The target is a DUF4325 domain-containing protein from Betaproteobacteria.

Target sequence: MTTVMLAERAVGGRLLGSRPSAHAIRDLIEATLQAGDQVVLDFAGTDVTQSFIDELVGVLVLERGEDVLQSLVFRNCSPDTQTILHFVVSDRLDQLSQSRPVH

Starting minibinder sequence: MLEEVRELKERLRKIRKESKELEAAEIKSELEEIFKELGEVSGVDTERTKRYARSVRNIPDDVSKKTYLGILDRVLKYAERLEEKLEQ

Co-folded model of the target and the binder:
Amino acid sequence: MTTVMLAERAVGGRLLGSRPSAHAIRDLIEATLQAGDQVVLDFAGTDVTQSFIDELVGVLVLERGEDVLQSLVFRNCSPDTQTILHFVVSDRLDQLSQSRPVH
Amino acid sequence: MLEEVRELKERLRKIRKESKELEAAEIKSELEEIFKELGEVSGVDTERTKRYARSVRNIPDDVSKKTYLGILDRVLKYAERLEEKLEQ
């Protein structure tokens, strides 16, 4: 189990709003998952944007499907972060279902 | 149904433009209503949009206006993609 302390990657302090930083963290997640390990994403002390969460988690859901969520643990999420995660994940799961016929 | 999608897009843009004059609770209420109306558009998954309306309704009171505007921007992008699909 690999823990990513997201505050350590915040640009300009605590803000996680950069697409390049989201992409870099997603690459780490993908490498860790390919090695067969689970990933803990720790949001303590961070302020996130919708676009950051979508690039970080939304893309993973679209590319790997719902099962990727069993390998991710989300910790220390503020009410804002929890809300953003909920809508991003829900939106991308629905998009996946719509784009890939299940029947 | 293309006209209905365009009307919803304009409504979302108006909320975005006026957001400095609106409280977070007002934006929350508008988003909930927009998801309900989107579910009435032919060709849109009604169960999905009802779920999103319920999700907006259940957002905690201490969530910031910035987060609601982020949700609004996602809905606007969805409406734009729906419009493109319907124009084909």
């Amino acid at each position: 189990m690999t823990t990513v302390m997201l505050a350590e990657r915040a640009v300009g302090g605590r803000l996680l709003g950069s697409r390049p930083s989201a992409h870099a963290i997603r690459d780490l997640i993908e490498a860790t998952l390919q090695a067969g390990d689970q990933v803990v994403l720790d949001f303590a002390g961070t302020d996130v944007t919708q676009s950051f969460i979508d690039e970080l988690v939304g893309v993973l859901v679209l590319e790997r499907g719902e099962d990727v969520l069993q390998s991710l643990v989300f910790r220390n999420c503020s009410p804002d972060t929890q809300t953003i995660l909920h809508f991003v994940v829900s939106d991308r799961l629905d998009q996946l279902s719509q784009s890939r016929p299940v029947h | 149904m293309l006209e209905e999608v365009r009307e919803l897009k304009e409504r979302l843009r108006k909320i975005r433009k006026e957001s400095k004059e609106l409280e977070a609770a007002e934006i929350k209420s508008e988003l909930e209503e927009i998801f309900k109306e989107l579910g009435e558009v032919s060709g849109v998954d009604t169960e999905r949009t009802k779920r999103y309306a319920r999700s907006v309704r259940n957002i905690p009171d201490d969530v910031s206006k910035k987060t609601y505007l982020g949700i609004l921007d996602r809905v606007l992008k969805y409406a734009e993609r729906l419009e493109e699909k319907l124009e084909q």

All structures and effects described here are computed predictions, with no laboratory measurement behind them.

The first mutant is R74Y, in binder helix 4. The original arginine forms salt bridges with target D54 and D91 and touches V88, but also lies near the positively charged R92. The mutant outperforms the starting design in silico and becomes the template. The tyrosine rests against target Q50, D54, F87, V88 and D91 and hydrogen-bonds to D91 and R92. A neutral ring probably suits this site because it covers hydrophobic surface and still makes polar bonds, without repelling R92.

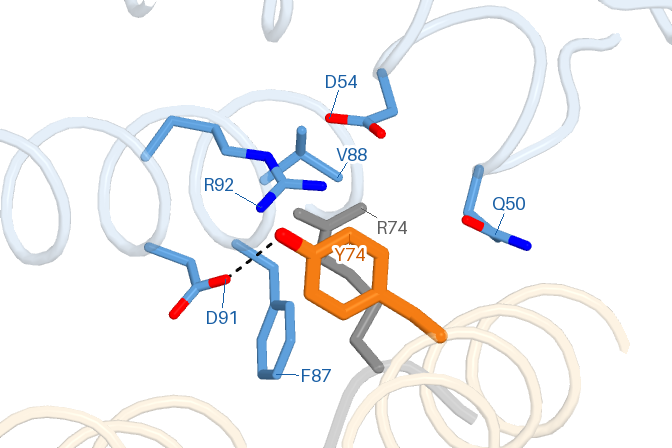
R74Y beside target Q50, D54, F87, V88, D91 and R92, with the old side chain in gray, the new one in orange and target residues in blue. Throughout, dashed lines are the polar contacts of just the one model drawn; the description keeps to bonds found in a majority of the models.

In E47D+R48I+G70S, two edits fall in helix 3 and one in helix 4. Binder E47 has no lasting contact, R48 pairs with target D91 near R92, and G70 grazes target Q50. The modelled interaction gets much weaker. D47 and S70 add no real contact, while I48 touches target D94 but cannot form the salt bridge. Losing that charge pair is a plausible cause, although the three edits are not separated.

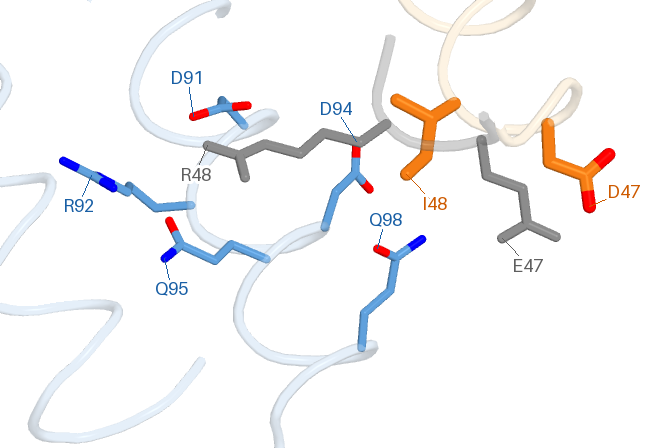
R48I and E47D with target D91, R92, D94, Q95 and Q98.

V63K alters the loop between helices 3 and 4, where the valine sits against target P79 and T83. This mutant underperforms the template by a wide margin in silico. The complex cannot be modelled reliably, so the lysine's contacts are unknown. A long, charged side chain may be a poor substitute for a compact hydrophobic one beside the proline.

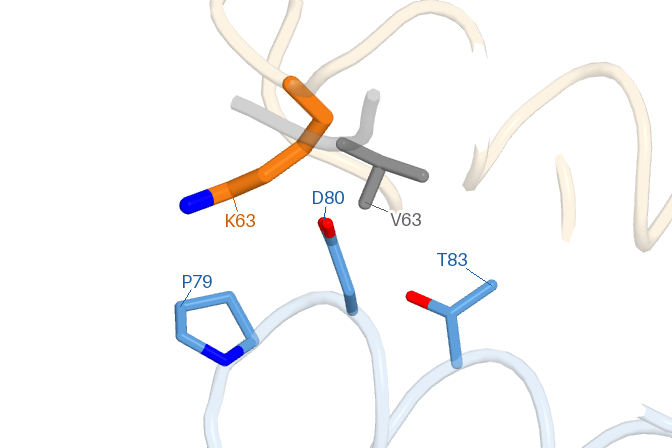
V63K with target P79, D80 and T83.

R51M replaces a helix 3 arginine that lies against target D94 and forms a salt bridge with it. The predicted interaction weakens sharply, and the binder's placement becomes uncertain. Methionine keeps much of the length but none of the charge, which suggests that the pairing with D94 is what matters here.

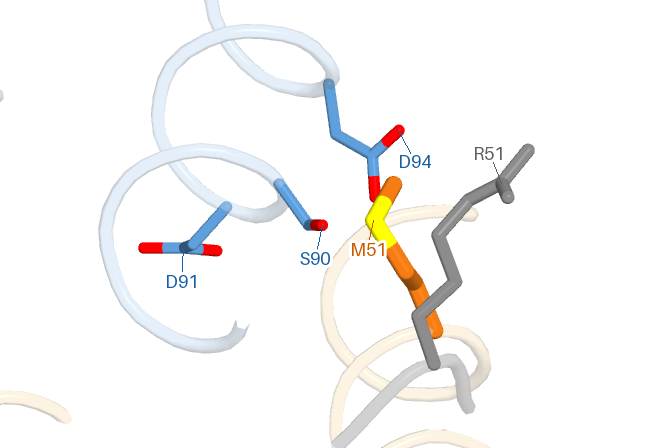
R51M, overlaid on the template's pose, with target S90, D91 and D94.

D45R reverses the charge of a loop residue just before helix 3 that only brushes target Q98. In silico, the mutant falls far below the template. The arginine finds no stable partner, and the contacts do not explain so large an effect. The aspartate may help stabilize the start of the helix, as aspartates often do.

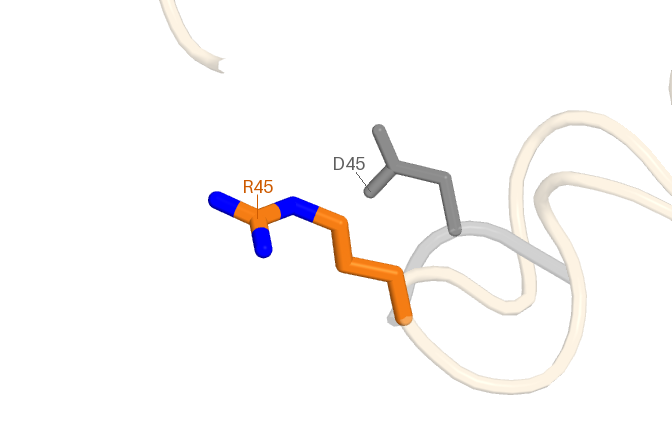
D45R, with the template binder overlaid on the mutant's pose and no target residue close enough to draw.

E47R makes a similar charge reversal in helix 3, at a glutamate with no persistent target contact. The modelled interaction gets stronger, and this mutant becomes the template, carrying R74Y with it. The arginine reaches target D94 and hydrogen-bonds to S97. Binder R48 also gains contact with target D94 and Q95, and R51 with S90. A positive side chain probably complements the acidic surface around D94 better than glutamate does.

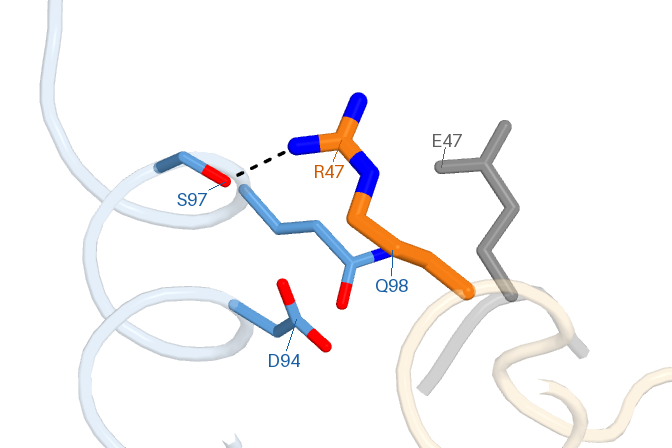
E47R with target D94, S97 and Q98.

I59R changes an isoleucine that touches target T83 from the loop after helix 3. The result is a large drop in predicted performance. The arginine still touches T83 but gains no salt bridge, and binder R47 and R48 lose contact with target D94 and Q95, respectively. An unpaired charge here may shift the binder enough to disturb the other end of helix 3.

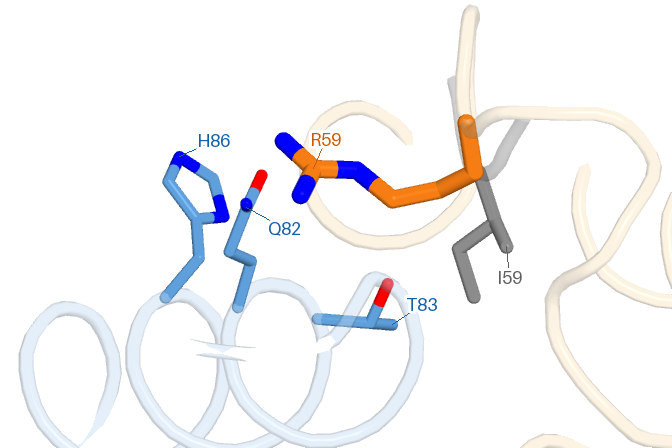
I59R with target Q82, T83 and H86.

S55R enlarges a helix 3 serine that rests against target F87. The mutant performs on a par with the template in silico and is not adopted. The arginine keeps the F87 contact, reaches target S90 and forms a salt bridge with D94, while binder R51 loses S90 and V63 loses P79. Gains and losses may cancel, especially as D94 already has arginine partners.

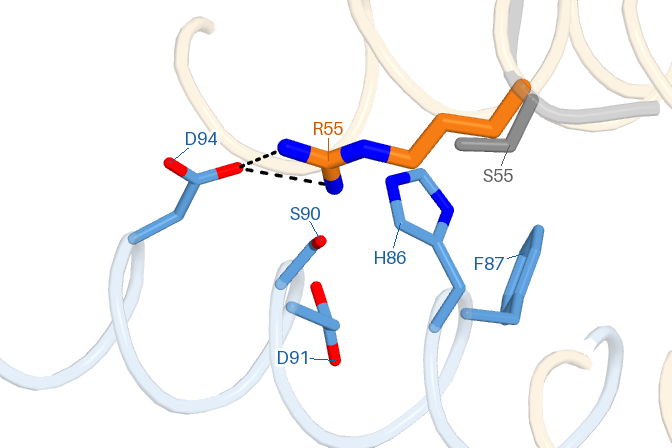
S55R with target H86, F87, S90, D91 and D94.

D61G+S64T+I71V combines two loop edits with one in helix 4. Binder D61 makes no regular contact, S64 hydrogen-bonds to target D80 through both backbone and side chain, and I71 lies against target F87. The mutant underperforms heavily in silico. T64 keeps both bonds and V71 still meets F87, although binder R47 loses contact with target D94. These contacts explain little. A flexible glycine or a branched threonine might alter the loop's shape.

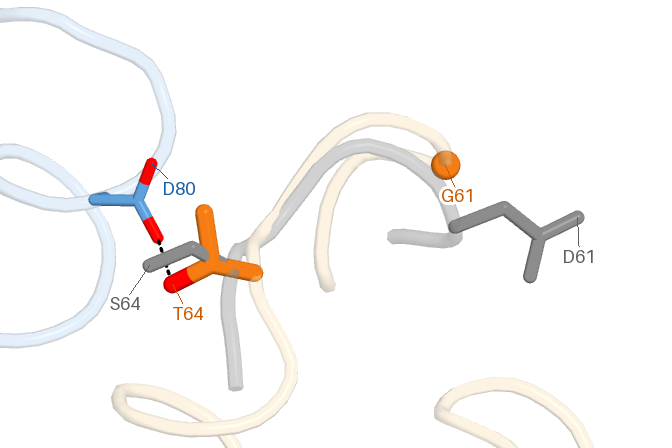
S64T and D61G with target D80.

R48M+Y52P+K66R changes three interface residues. Binder R48 pairs with target D91 and touches D94 and Q95. Y52, also in helix 3, lies against F87 and hydrogen-bonds to D91, and K66 in helix 4 forms a salt bridge with target D47. The computed interaction is far weaker, with no dependable model of the complex. Proline is likely to distort helix 3, and two bonding partners of D91 disappear together, but no edit can be blamed individually.

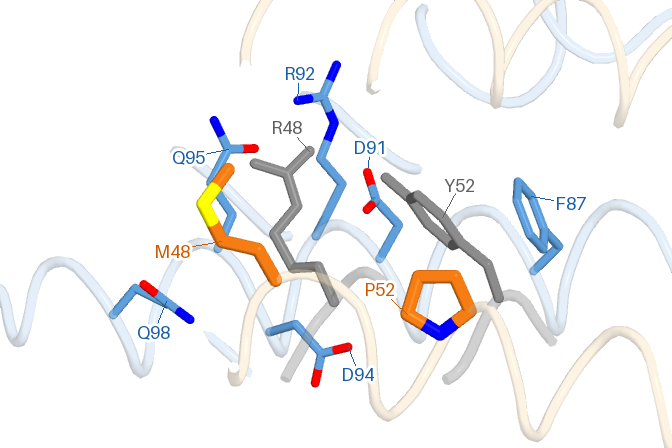
R48M and Y52P with target F87, D91, R92, D94, Q95 and Q98.

In D45E+I59T+K66R, the affected residues are D45, which now hydrogen-bonds to target Q98, I59, which touches target T83, and K66, which pairs with target D47. The mutant underperforms the template in silico. E45 touches Q98 without the hydrogen bond, T59 stays against T83, and R66 keeps the salt bridge. Binder Y74 loses contact with target D54 and V88, and V63 with P79. The lost bond or the more polar residue at 59 could each contribute.

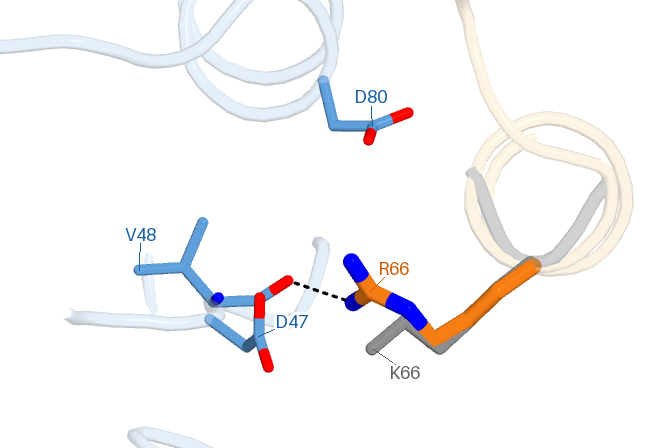
K66R with target D47, V48 and D80.

S64Y substitutes the loop serine that makes backbone and side-chain hydrogen bonds to target D80. The modelled interaction gets substantially weaker. The tyrosine lies against D80 and keeps only the backbone bond, and binder Y74 loses contact with target D54. The site seems to prefer a small side chain. A hydroxyl in reach of D80 may not be sufficient, since the earlier threonine mutant keeps both bonds and also fares poorly, albeit with other edits present.

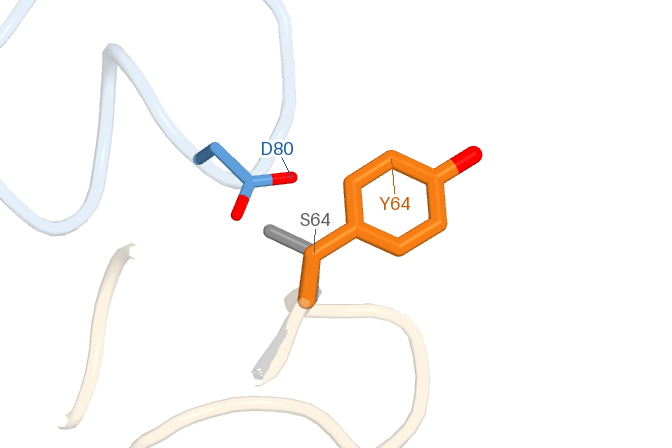
S64Y with target D80.

K36D+E40K+G70N swaps the charges of two helix 2 residues that have no sustained target contact, and replaces the helix 4 glycine that skims target Q50. This mutant outperforms the template in silico, and all three edits are carried forward. N70 fits against target T49, Q50 and I84 and hydrogen-bonds to the Q50 backbone, while D36 and K40 remain out of contact. The asparagine is the likeliest source of the gain, filling space that serine at this position did not, but it is not tested alone.

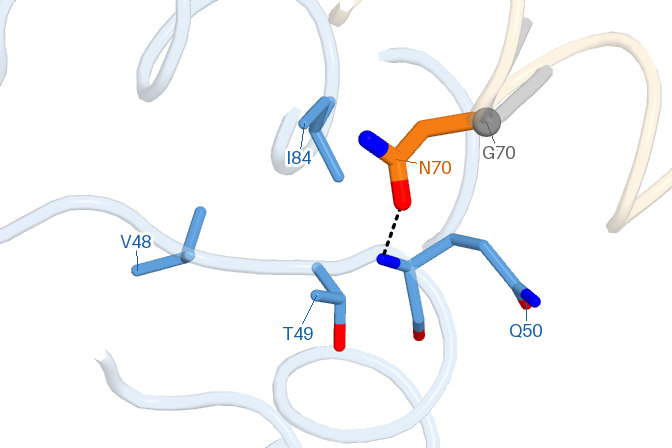
G70N with target V48, T49, Q50 and I84.

I71V+D73N+K77M lies entirely in helix 4. Binder I71 touches target F87, D73 touches target Q50, and K77 has no consistent partner. The predicted interaction gets weaker. V71 and N73 keep the same neighbours, and M77 comes only marginally near target R19, Q50, D54 and R92. The contacts give no clear cause, though methionine is an unlikely match for such polar surroundings.

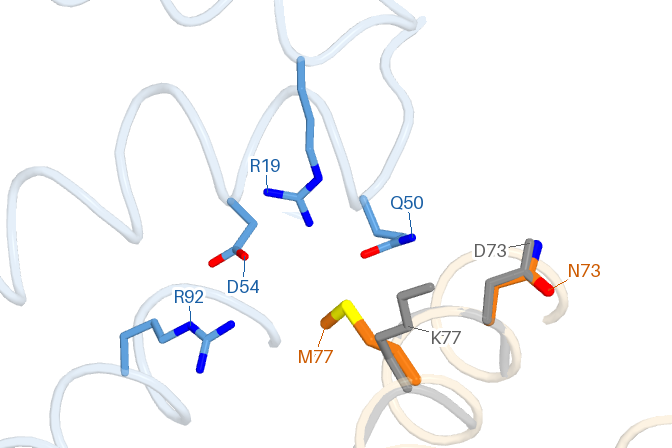
K77M and D73N with target R19, Q50, D54 and R92.

S55R+I71V+D73N edits the serine and isoleucine that touch target F87 and the aspartate beside target Q50. Performance in silico is essentially unchanged, so the template stays. V71 and N73 preserve their contacts. R55 again reaches target S90 and pairs with D94, while binder R47 loses its own salt bridge to D94 and D45 loses its bond to Q98. I71V and D73N appear tolerated here, which points indirectly to K77M as the liability in the previous mutant.

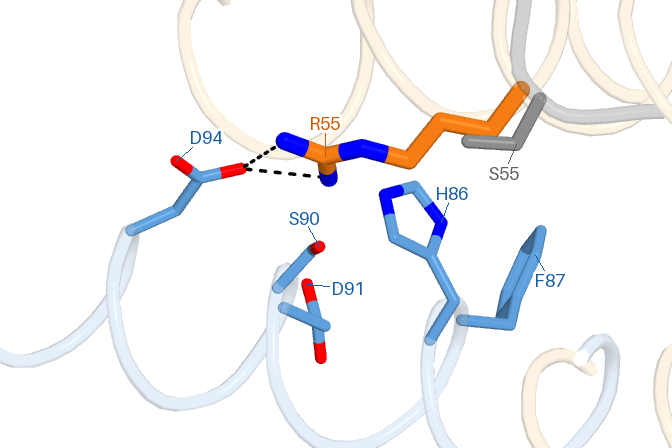
S55R, from the triple mutant, with target H86, F87, S90, D91 and D94.

S55R is then applied alone to the current template, where the serine still touches target F87. The modelled interaction is about as strong as before, and the edit is not kept. R55 contacts target F87 and S90 and pairs with D94, but binder R47 lets go of D94 and R51 of S90. The added arginine apparently takes over existing interactions without adding to them.

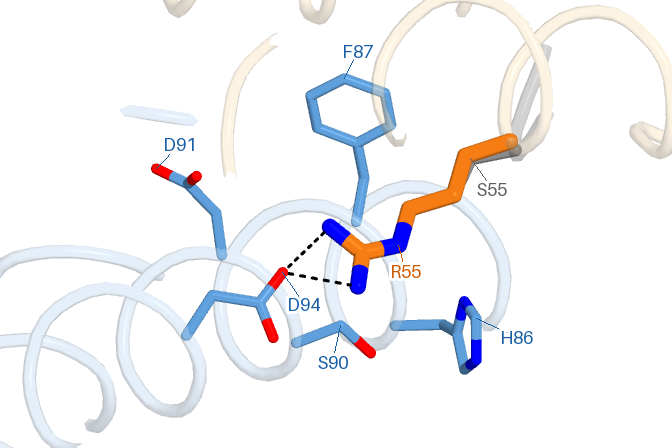
S55R as a single edit, with target H86, F87, S90, D91 and D94.

Y52S+P60A+V75L involves Y52, which touches target F87 and hydrogen-bonds to D91, the loop residue P60, which just reaches target T83, and V75, which meets F87 from helix 4. The mutant strongly underperforms in silico, and its binding mode is unresolved. Serine lacks the ring that covers F87 and the reach to D91, making Y52S a likely contributor. A looser loop or crowding by leucine cannot be excluded.

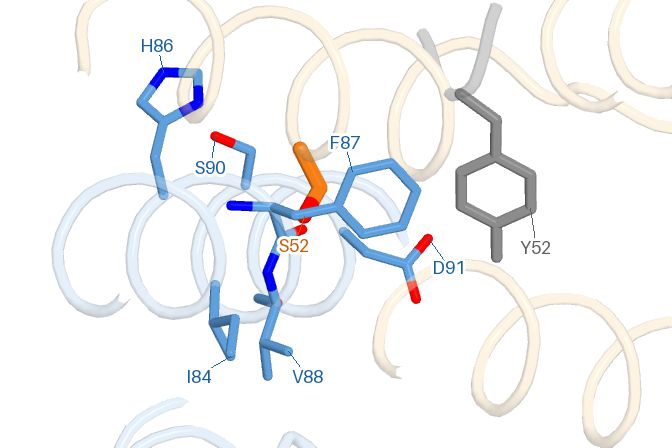
Y52S, overlaid on the template's pose, with target I84, H86, F87, V88, S90 and D91.

R47Y+S64M+T67Q affects both ends of the interface. Binder R47 pairs with target D94 and hydrogen-bonds to S97. S64 and the helix 4 residue T67 both hydrogen-bond to target D80, and T67 also touches T83 and I84. The computed interaction weakens greatly, leaving no trustworthy arrangement of the two chains. Removing a salt bridge while placing two longer side chains around D80 probably accounts for this, though their shares are unknown.

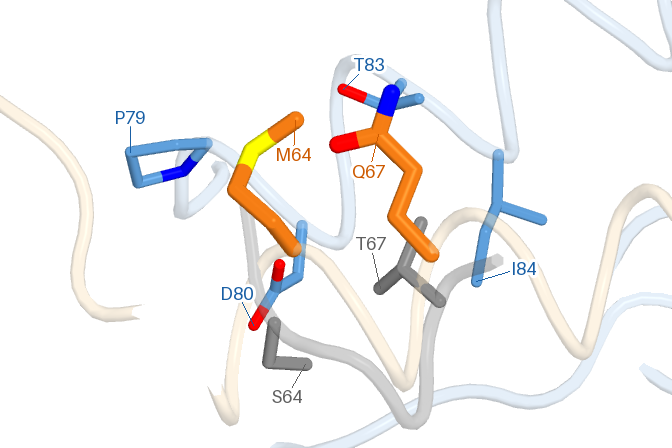
T67Q and S64M, overlaid on the template's pose, with target P79, D80, T83 and I84.

The best design overall carries K36D+E40K+E47R+G70N+R74Y. It far outperforms the starting design in silico, and its interface is predicted with confidence.

Final sequence: MLEEVRELKERLRKIRKESKELEAAEIKSELEEIFDELGKVSGVDTRRTKRYARSVRNIPDDVSKKTYLNILDYVLKYAERLEEKLEQ

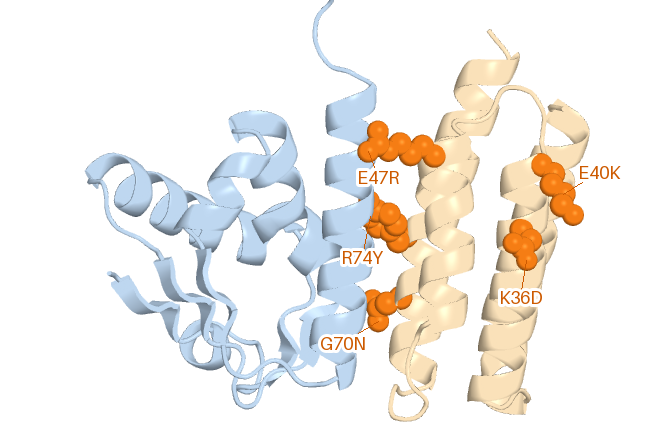
The final complex, with the target in pale blue, the binder in pale orange and side chains that differ from the start as orange spheres.

For this target, the predictions favor a binder that surrounds target F87 with aromatic and hydrophobic side chains, here Y52, I71, Y74 and V75, and meets the neighbouring acidic patch with positive charge. Arginines at binder positions 47 and 51 serve target D94, and R48 pairs with D91, although its role is inferred only from combined edits. Another arginine at 55 brings no net gain. At 74, close to target R92, a neutral ring that can hydrogen-bond is preferred to arginine.

Toward the other end, the predictions favor compact hydrophobic residues at binder 59 and 63 against target T83 and P79, and small hydroxyl side chains, S64 and T67, around target D80. Binder K66 supplies a charge for target D47, and asparagine at 70 appears to suit the space beside the Q50 backbone. The models argue against long positive side chains at 45, 59 and 63, bulk at 64 and loss of the charge at 51. With less certainty, they also argue against giving up the tyrosine at 52.